Side-chain recognition between a minibinder and a bacterial putative restriction endonuclease domain

An arginine in a loop near the start of the target chain marks this binding site, offering a partner a positive charge, a long flexible side chain and several ways to form hydrogen bonds. Beside it runs a strand of largely hydrophobic residues. The target is a bacterial putative restriction endonuclease domain-containing protein, and its partner is a 63-residue minibinder. All structures and binding outcomes here are a computer model's predictions about the interface, not measurements.

Target sequence: MVSQPRPRTATYDDYLALPDEQKAELIDGVLYLMSGPKGRHVRVASILTVLLGARFGLRDGPSGDGPGGWWILAEPEVHLRLDRRVVRPDLAGWRRDRMAAPPSDTHKFTVVPDWICEVLSPSTASKDNIVKMPRYLEAGVQWAWIVDPVAQRVDVFRAGDGEWEEVGGFEGALVARIPPFDAVDLDLGPCWG

Starting binder: MDLEMLRELEKEHNTAKKYVKPGANVIAIVPKEYADELAKLPGVDVYKNEDDDTATAVIYPKR

Structure prediction before any mutation:
Amino acid sequence: MVSQPRPRTATYDDYLALPDEQKAELIDGVLYLMSGPKGRHVRVASILTVLLGARFGLRDGPSGDGPGGWWILAEPEVHLRLDRRVVRPDLAGWRRDRMAAPPSDTHKFTVVPDWICEVLSPSTASKDNIVKMPRYLEAGVQWAWIVDPVAQRVDVFRAGDGEWEEVGGFEGALVARIPPFDAVDLDLGPCWG
Amino acid sequence: MDLEMLRELEKEHNTAKKYVKPGANVIAIVPKEYADELAKLPGVDVYKNEDDDTATAVIYPKR
Repeated sequence: MVSQPRPRTATYDDYLALPDEQKAELIDGVLYLMSGPKGRHVRVASILTVLLGARFGLRDGPSGDGPGGWWILAEPEVHLRLDRRVVRPDLAGWRRDRMAAPPSDTHKFTVVPDWICEVLSPSTASKDNIVKMPRYLEAGVQWAWIVDPVAQRVDVFRAGDGEWEEVGGFEGALVARIPPFDAVDLDLGPCWG
Repeated sequence: MDLEMLRELEKEHNTAKKYVKPGANVIAIVPKEYADELAKLPGVDVYKNEDDDTATAVIYPKR
């Protein structure tokens, strides 16, 4: 048996103590450090932001640009529980009828996203699957994408009765209609280079 | 083992030890291949996860 020092509950003050360049998440009393993203991760996240933002994120509803109706935001600080469950997904989406505008006077997003997207890295894959996905489901997130830049794959999950239901896997330089953004064809090729 | 990645992970662990108040529950999930080297850092215990290719580093901010 090995005796371990018993840590105290980490708080939002502990989260704020880190310098801005150190990414972190605070989940139920545990402060998780996050590595800076690699170039491949940055590329995938940036291109997805453009692809989805252009068609869904510019307007309140349908226009010549696309269906609109969403806020598509990169790396928002999302409070699934204010100051106690603080996550920073690579992307998050809100339908505009659920969030009329992003907050202007605070960095804290307290409206639960309708969609989240995590772009995997070697240091995040286990946390995304084991720690974050159950909390997204509990909070009421309806859709999740898990994007693997190495496998060049998007796995799509929909909230079901108490569990995530995988509804699709989209691999390679594929042009596809990918839920919840299946009103348009998305060209995944640029994500993979 | 990528030595630049190891250096980055070591920097992150040292950043937490520097800035976070003592006793806070701080962890990092890291690739398992870095576990043995990270375990050499003062104030870091590393546990290899059975179910995947990651390890859990428990970081003890300075007391």

In the starting design, the binder's first strand pairs with the target's backbone at Leu31 and Leu33. The preceding binder loop meets target Arg8, and the binder's first helix lies against target Pro19, Gln22, Leu33 and Ser35. Each variant is made from, and compared with, the current lead, which is initially this design.

Variant 1. Gly23Gln and Tyr60Arg alter two binder loops. The glycine shares a backbone hydrogen bond with target Arg8, and the tyrosine hydrogen-bonds to target Gln4. The modelled interaction gets much weaker. No reliable bound arrangement emerges; the loop may need glycine's conformational freedom, but either substitution could be responsible.

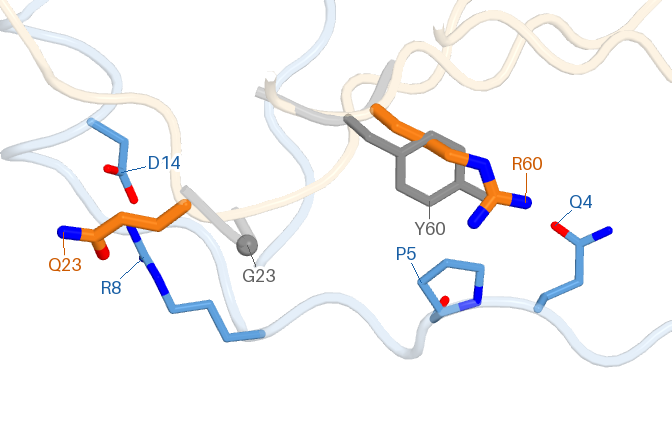
Gly23Gln and Tyr60Arg are overlaid on the earlier pose near target Gln4 and Arg8, with old side chains gray, new ones orange and target residues blue. The close-ups each come from a single predicted structure, whose polar contacts are dashed; the text counts only contacts that most of the models share.

Variant 2. Val20Thr and Val26Met replace binder valines that rest, respectively, against target Asp14 and Leu18 and against target Leu31 and Leu33. The pair is predicted to be severely damaging, and the binder cannot be placed with confidence. A hydroxyl near leucine or a longer side chain beside the paired strands could each disturb the fit.

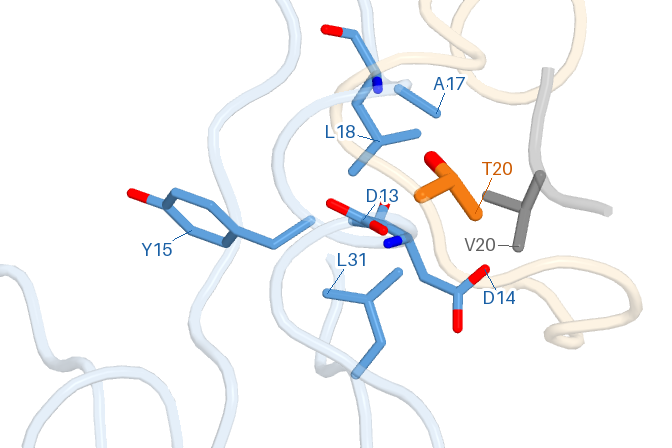
Val20Thr is overlaid on the earlier pose near target Asp14, Leu18 and Leu31.

Variant 3. Val20Leu alone changes the binder's contact with target Asp14 and Leu18. This variant is expected to be a weaker binder. Its position on the target is uncertain, but because leucine is also hydrophobic, the result suggests that size or branching matters here.

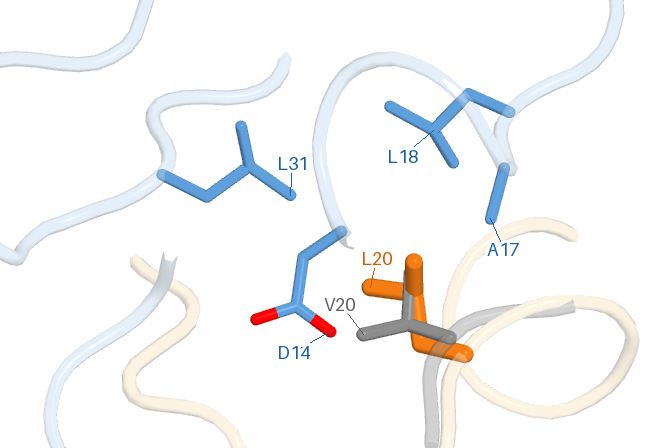
Val20Leu is shown with target Asp14, Ala17, Leu18 and Leu31.

Variant 4. Asn25Gly removes a binder side chain that lies against target Pro7 and Val30, at a residue whose backbone bonds to target Arg8 and Leu31. Predicted binding falls sharply, with no dependable complex. Glycine can still form backbone bonds, so lost packing or a floppier strand is the likelier cause.

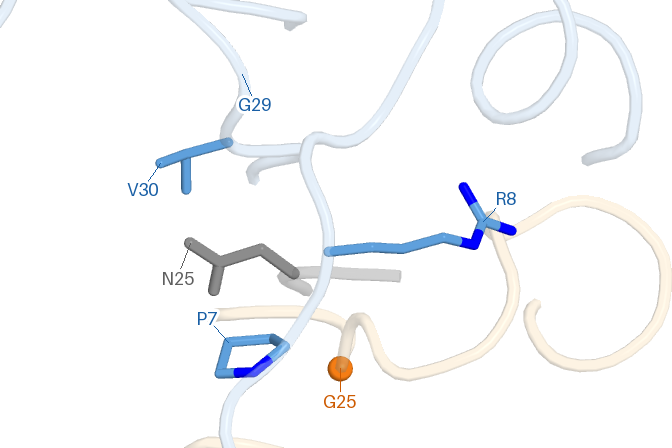
Asn25Gly is superimposed on the earlier pose beside target Pro7, Arg8 and Val30.

Variant 5. Leu9Phe accompanies Val26Ile. The binder's helical Leu9 only grazes target Ser35, whereas its Val26 sits against target Leu31 and Leu33. A far weaker binder is expected, and the model finds no convincing placement. Both substitutions add bulk, so crowding is plausible at either position.

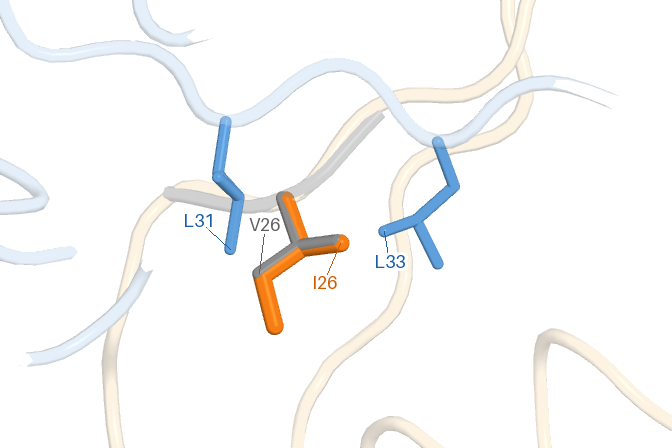
Val26Ile appears beside target Leu31 and Leu33.

Variant 6. Ala24Glu and Ile29Val change binder residues with only glancing contacts, the alanine with target Pro7, Arg8, Ala10 and Asp14, the isoleucine with target Ser123 and Lys127. Together they are predicted to be very damaging. The bound geometry is unresolved, though a new carboxylate near target Asp14 could be repelled.

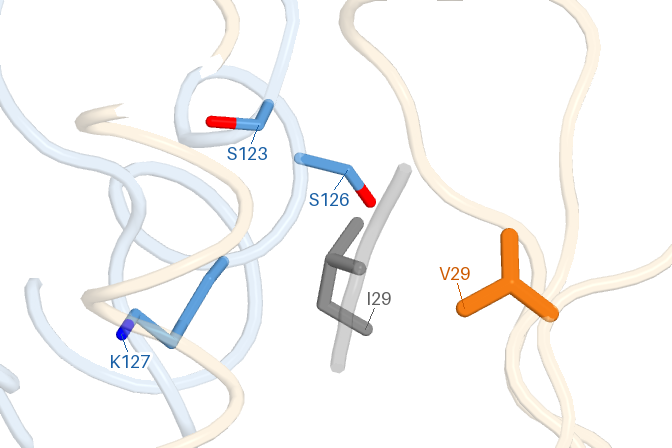
Ile29Val is overlaid on the earlier pose near target Ser123, Ser126 and Lys127.

Variant 7. Ile29Leu shifts the branch point of the binder side chain that brushes target Ser123 and Lys127. The modelled interaction becomes much weaker, leaving no trustworthy pose. Such light contacts do not explain the loss; isoleucine's greater preference for strands may contribute.

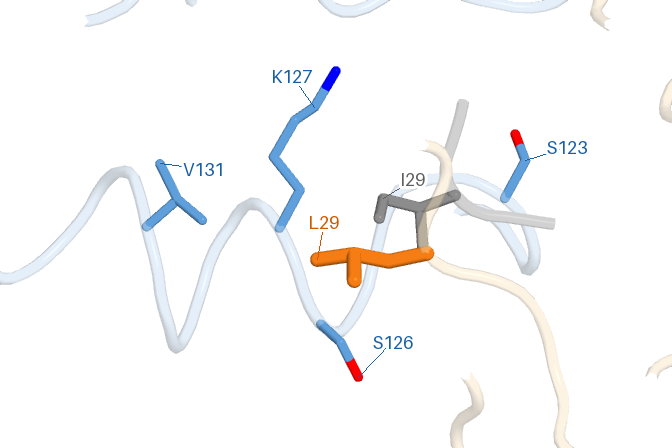
Ile29Leu is shown with target Ser123, Lys127 and Val131.

Variant 8. Lys21Arg keeps the positive charge of a binder loop residue whose backbone hydrogen-bonds to target Arg8. The substitution is predicted to be strongly damaging, and the binder's placement becomes uncertain. A backbone contact does not account for this, although the larger charged group might sit poorly near the target's arginine.

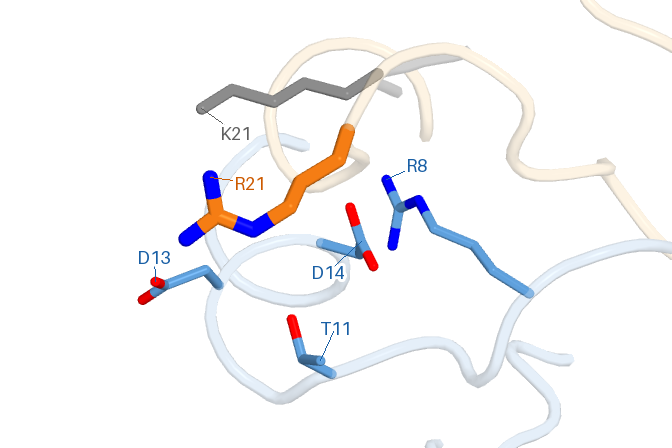
Lys21Arg is laid onto the earlier pose near target Arg8, Asp13 and Asp14.

Variant 9. Ile27Val trims a methyl group from a binder strand residue that lies against target Val30 and Tyr32 and shares backbone bonds with target Leu31 and Leu33. The modelled interaction gets stronger, and this variant becomes the current lead. Valine keeps all these contacts. Binder Ile29 now settles against target Tyr32 and Lys127, and binder Glu12 bonds to the backbone of target Ser35, while binder Ala16 loses its packing with target Leu33. The smaller side chain probably lets the strand seat more comfortably.

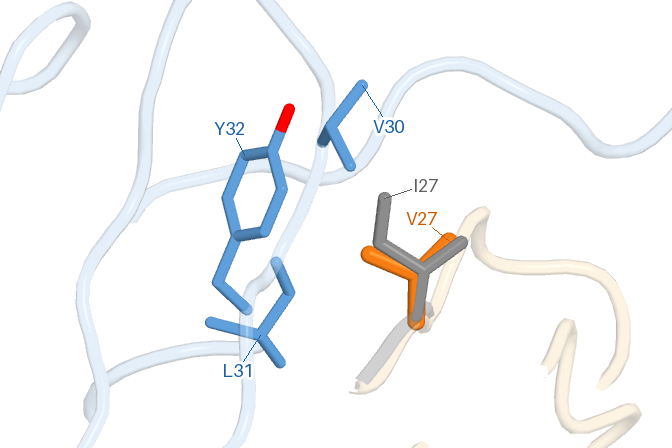
Ile27Val is shown against target Val30, Leu31 and Tyr32.

Variant 10. Gly23Asp and Asn25Phe affect binder residues that both bond to the backbone of target Arg8; the asparagine also pairs with target Leu31 and touches target Pro7. The result is expected to be a much weaker binder. With no credible complex to inspect, a strained loop and an oversized ring both remain possible causes.

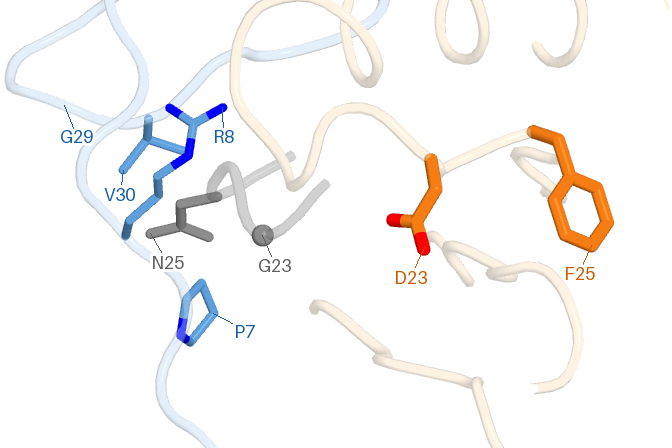
Gly23Asp and Asn25Phe are overlaid on the earlier pose near target Pro7, Arg8 and Val30.

Variant 11. Tyr19Asn removes a binder ring that rests on target Pro19, and Lys62Glu reverses a binder charge with no persistent target contact. The combination is predicted to be advantageous, and both substitutions enter the current lead. The new asparagine only skims target Ala17 and Pro19. Along the helix, binder Glu12 and Ala16 gain packing with target Gln22 and Leu33, respectively, while binder Thr15 leaves target Gln22. Binder Glu8 and Glu12 lose their bonds to the target backbone at Gly36 and Ser35. These mixed changes do not clearly explain the gain, and neither substitution can be credited alone.

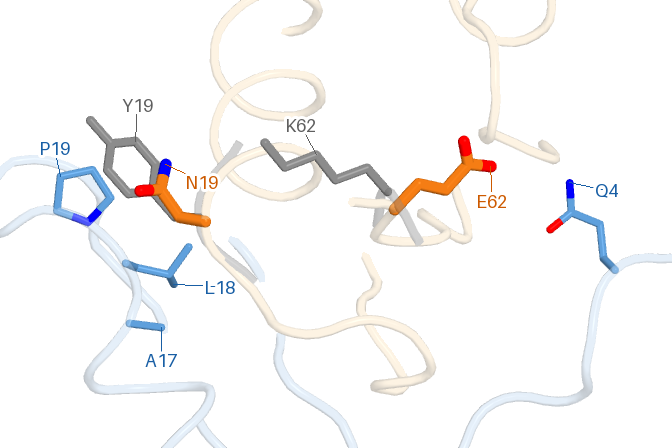
Tyr19Asn and Lys62Glu appear with target Gln4, Ala17 and Pro19.

Variant 12. Glu62Thr removes the charge from a binder residue that has no lasting contact with the target. It is predicted to be tolerated, with essentially no change, and the current lead keeps glutamate. Threonine finds no steady partner either, suggesting that the negative charge contributes little in this setting.

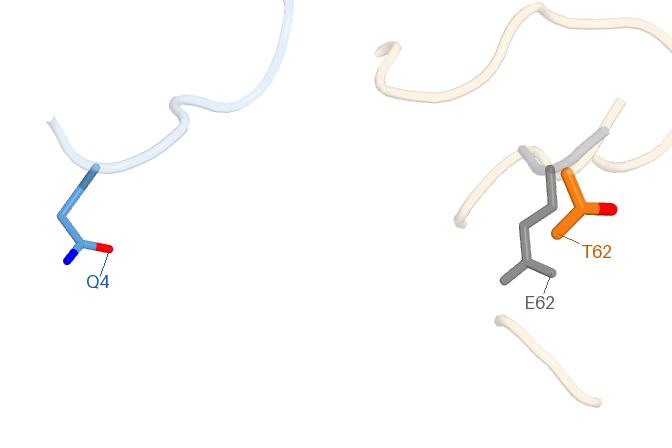
Glu62Thr is shown with target Gln4.

Variant 13. Ala16Leu enlarges a binder helix residue that touches target Leu33, while Glu62Lys restores lysine at a binder position with no regular partner. The modelled interaction weakens greatly. Neither new side chain holds a target contact, and binder Glu12 loses its packing against target Gln22 and Ser35. Leucine may push the helix away, though the charge reversal could also contribute.

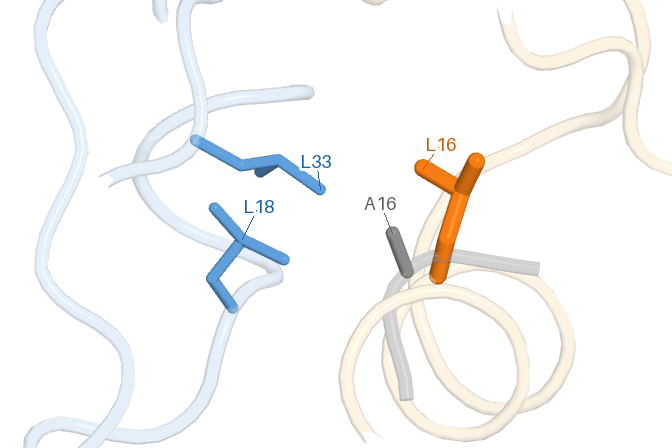
Ala16Leu appears beside target Leu18 and Leu33.

Variant 14. Ala16Asn changes only the binder alanine that meets target Leu33. This variant is expected to be a far weaker binder, and it has no well-defined bound position. Both a polar and a nonpolar replacement have now appeared in poorly faring variants, which points to limited room here.

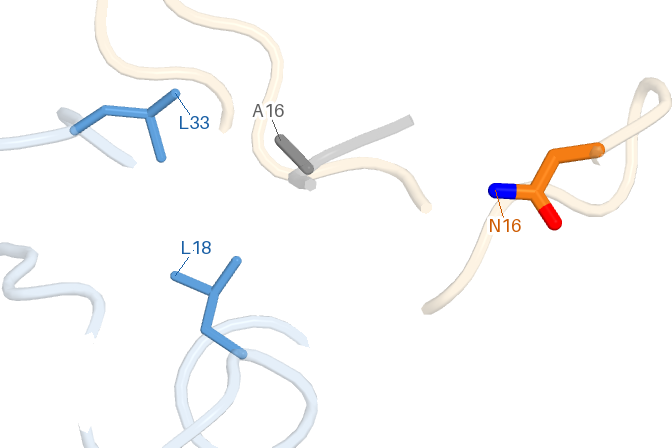
Ala16Asn is superimposed on the earlier pose beside target Leu18 and Leu33.

Variant 15. Ala24Met lengthens the binder residue lying loosely against target Pro7, Arg8, Ala10 and Asp14, and Ile59Val shortens one in the binder's third strand that grazes target Leu33. Heavy damage to binding is predicted, without a reliable pose. As in variant 6, a larger residue may not fit at binder position 24, but neither variant isolates that change.

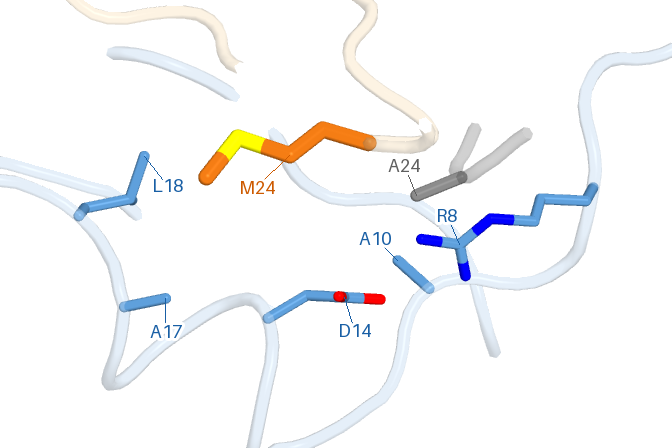
Ala24Met is shown near target Arg8, Ala10 and Asp14.

Variant 16. Glu8Gln and Glu12Ile remove two negative charges from the binder's first helix. The former glutamate has no stable target contact; the latter lies against target Gln22 and Ser35 and hydrogen-bonds to the serine. A stronger binder is expected, and both substitutions pass into the current lead. Binder Ile12 rests on target Leu33, Met34 and Ser35, while binder Gln8 just reaches target Ser35 and Gly36. Binder Ala24 and Asn25 gain contacts with target Arg8 as binder Pro22 loses its bond there. Binder Thr15 regains target Gln22, whereas binder Ala16 and Val20 lose packing with target Leu33 and Leu18, respectively. Isoleucine plausibly suits the hydrophobic end of the target strand better than glutamate, although its effect is not isolated.

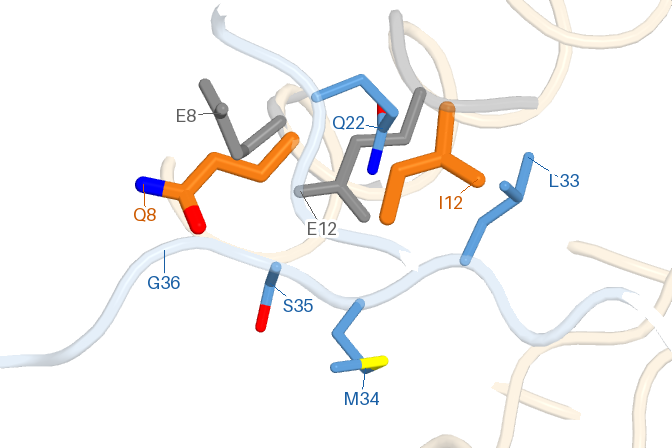
Glu12Ile and Glu8Gln are shown with target Gln22, Leu33, Met34, Ser35 and Gly36.

Variant 17. Ile59Met and Glu62Asp change two binder residues near target Arg8. In the current lead, the isoleucine touches it lightly and the glutamate now forms a salt bridge with it. The modelled interaction gets weaker. The methionine's backbone hydrogen-bonds to the arginine, but aspartate keeps no target contact. The shorter acid probably cannot reach, though methionine may share the responsibility.

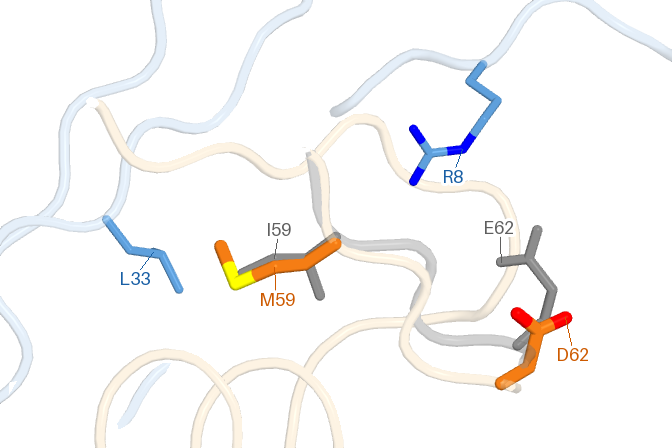
Ile59Met and Glu62Asp appear with target Arg8 and Leu33.

Variant 18. Asn25Tyr replaces a binder residue that now lies against target Arg8 and Thr9 and pairs with the backbone of target Thr9 and Leu31. The substitution is predicted to be highly damaging and is not kept. Tyrosine contacts target Pro7, but those backbone bonds disappear. Binder Val20, Ala24 and Ile29 also lose contacts with target Asp14, Arg8 and Tyr32, respectively. The ring appears to shift the whole pairing, and new contacts from binder Gly23, Val26 and Ile29 seem not to compensate.

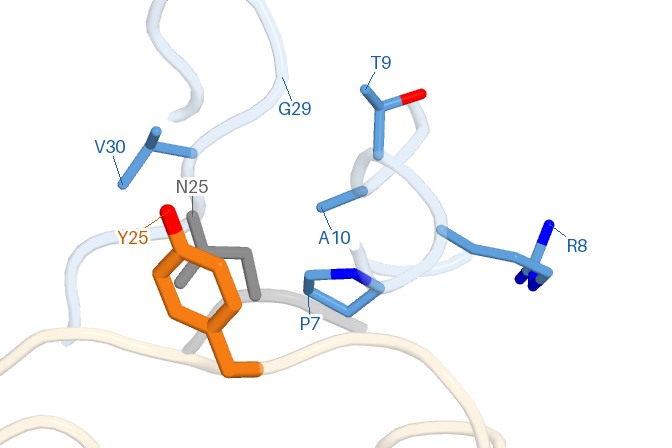
Asn25Tyr is shown among target Pro7, Arg8, Thr9 and Val30.

The best design overall is variant 16, which carries Glu8Gln, Glu12Ile, Tyr19Asn, Ile27Val and Lys62Glu. It is predicted to bind far more strongly than the starting design, and its interface is modelled with confidence.

Final binder: MDLEMLRQLEKIHNTAKKNVKPGANVVAIVPKEYADELAKLPGVDVYKNEDDDTATAVIYPER

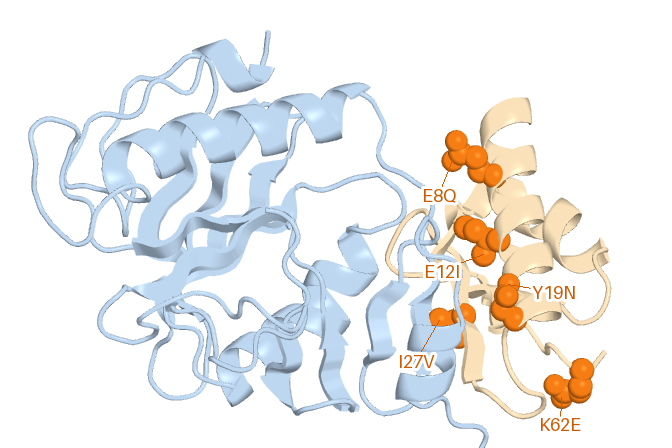
The final complex is shown with the target pale blue, the binder pale orange and side chains that differ from the start as orange spheres.

The predictions favor a binder that pairs a strand with the target's backbone at Thr9, Leu31 and Leu33 and presents compact side chains along it. In the binder, that means asparagine at 25, valine at 26 against target Leu33, valine at 27 over target Val30 and Tyr32, and isoleucine at 29 beside the same tyrosine. Valine at 27 is the only gain traced to a single substitution.

Around this strand, the favored design has hydrophobic Ile12 against target Leu33 and Met34, Thr15 against target Pro19 and Gln22, Val20 against target Asp14, and Asp52 hydrogen-bonded to target Ser126. Target Arg8 is held by the binder's Ala24 backbone, Asn25, Tyr60 and Glu62, although the glutamate appears dispensable in a design where it forms no salt bridge.

The predictions argue against glycine or an aromatic ring at binder position 25, against enlarging Ala16 and, less certainly, against enlarging Gly23, Ala24 or Val26. Even Val20Leu, Lys21Arg and Ile29Leu are disfavored in the starting binder, which suggests that this target is sensitive to the exact shape of a side chain as well as its chemical class.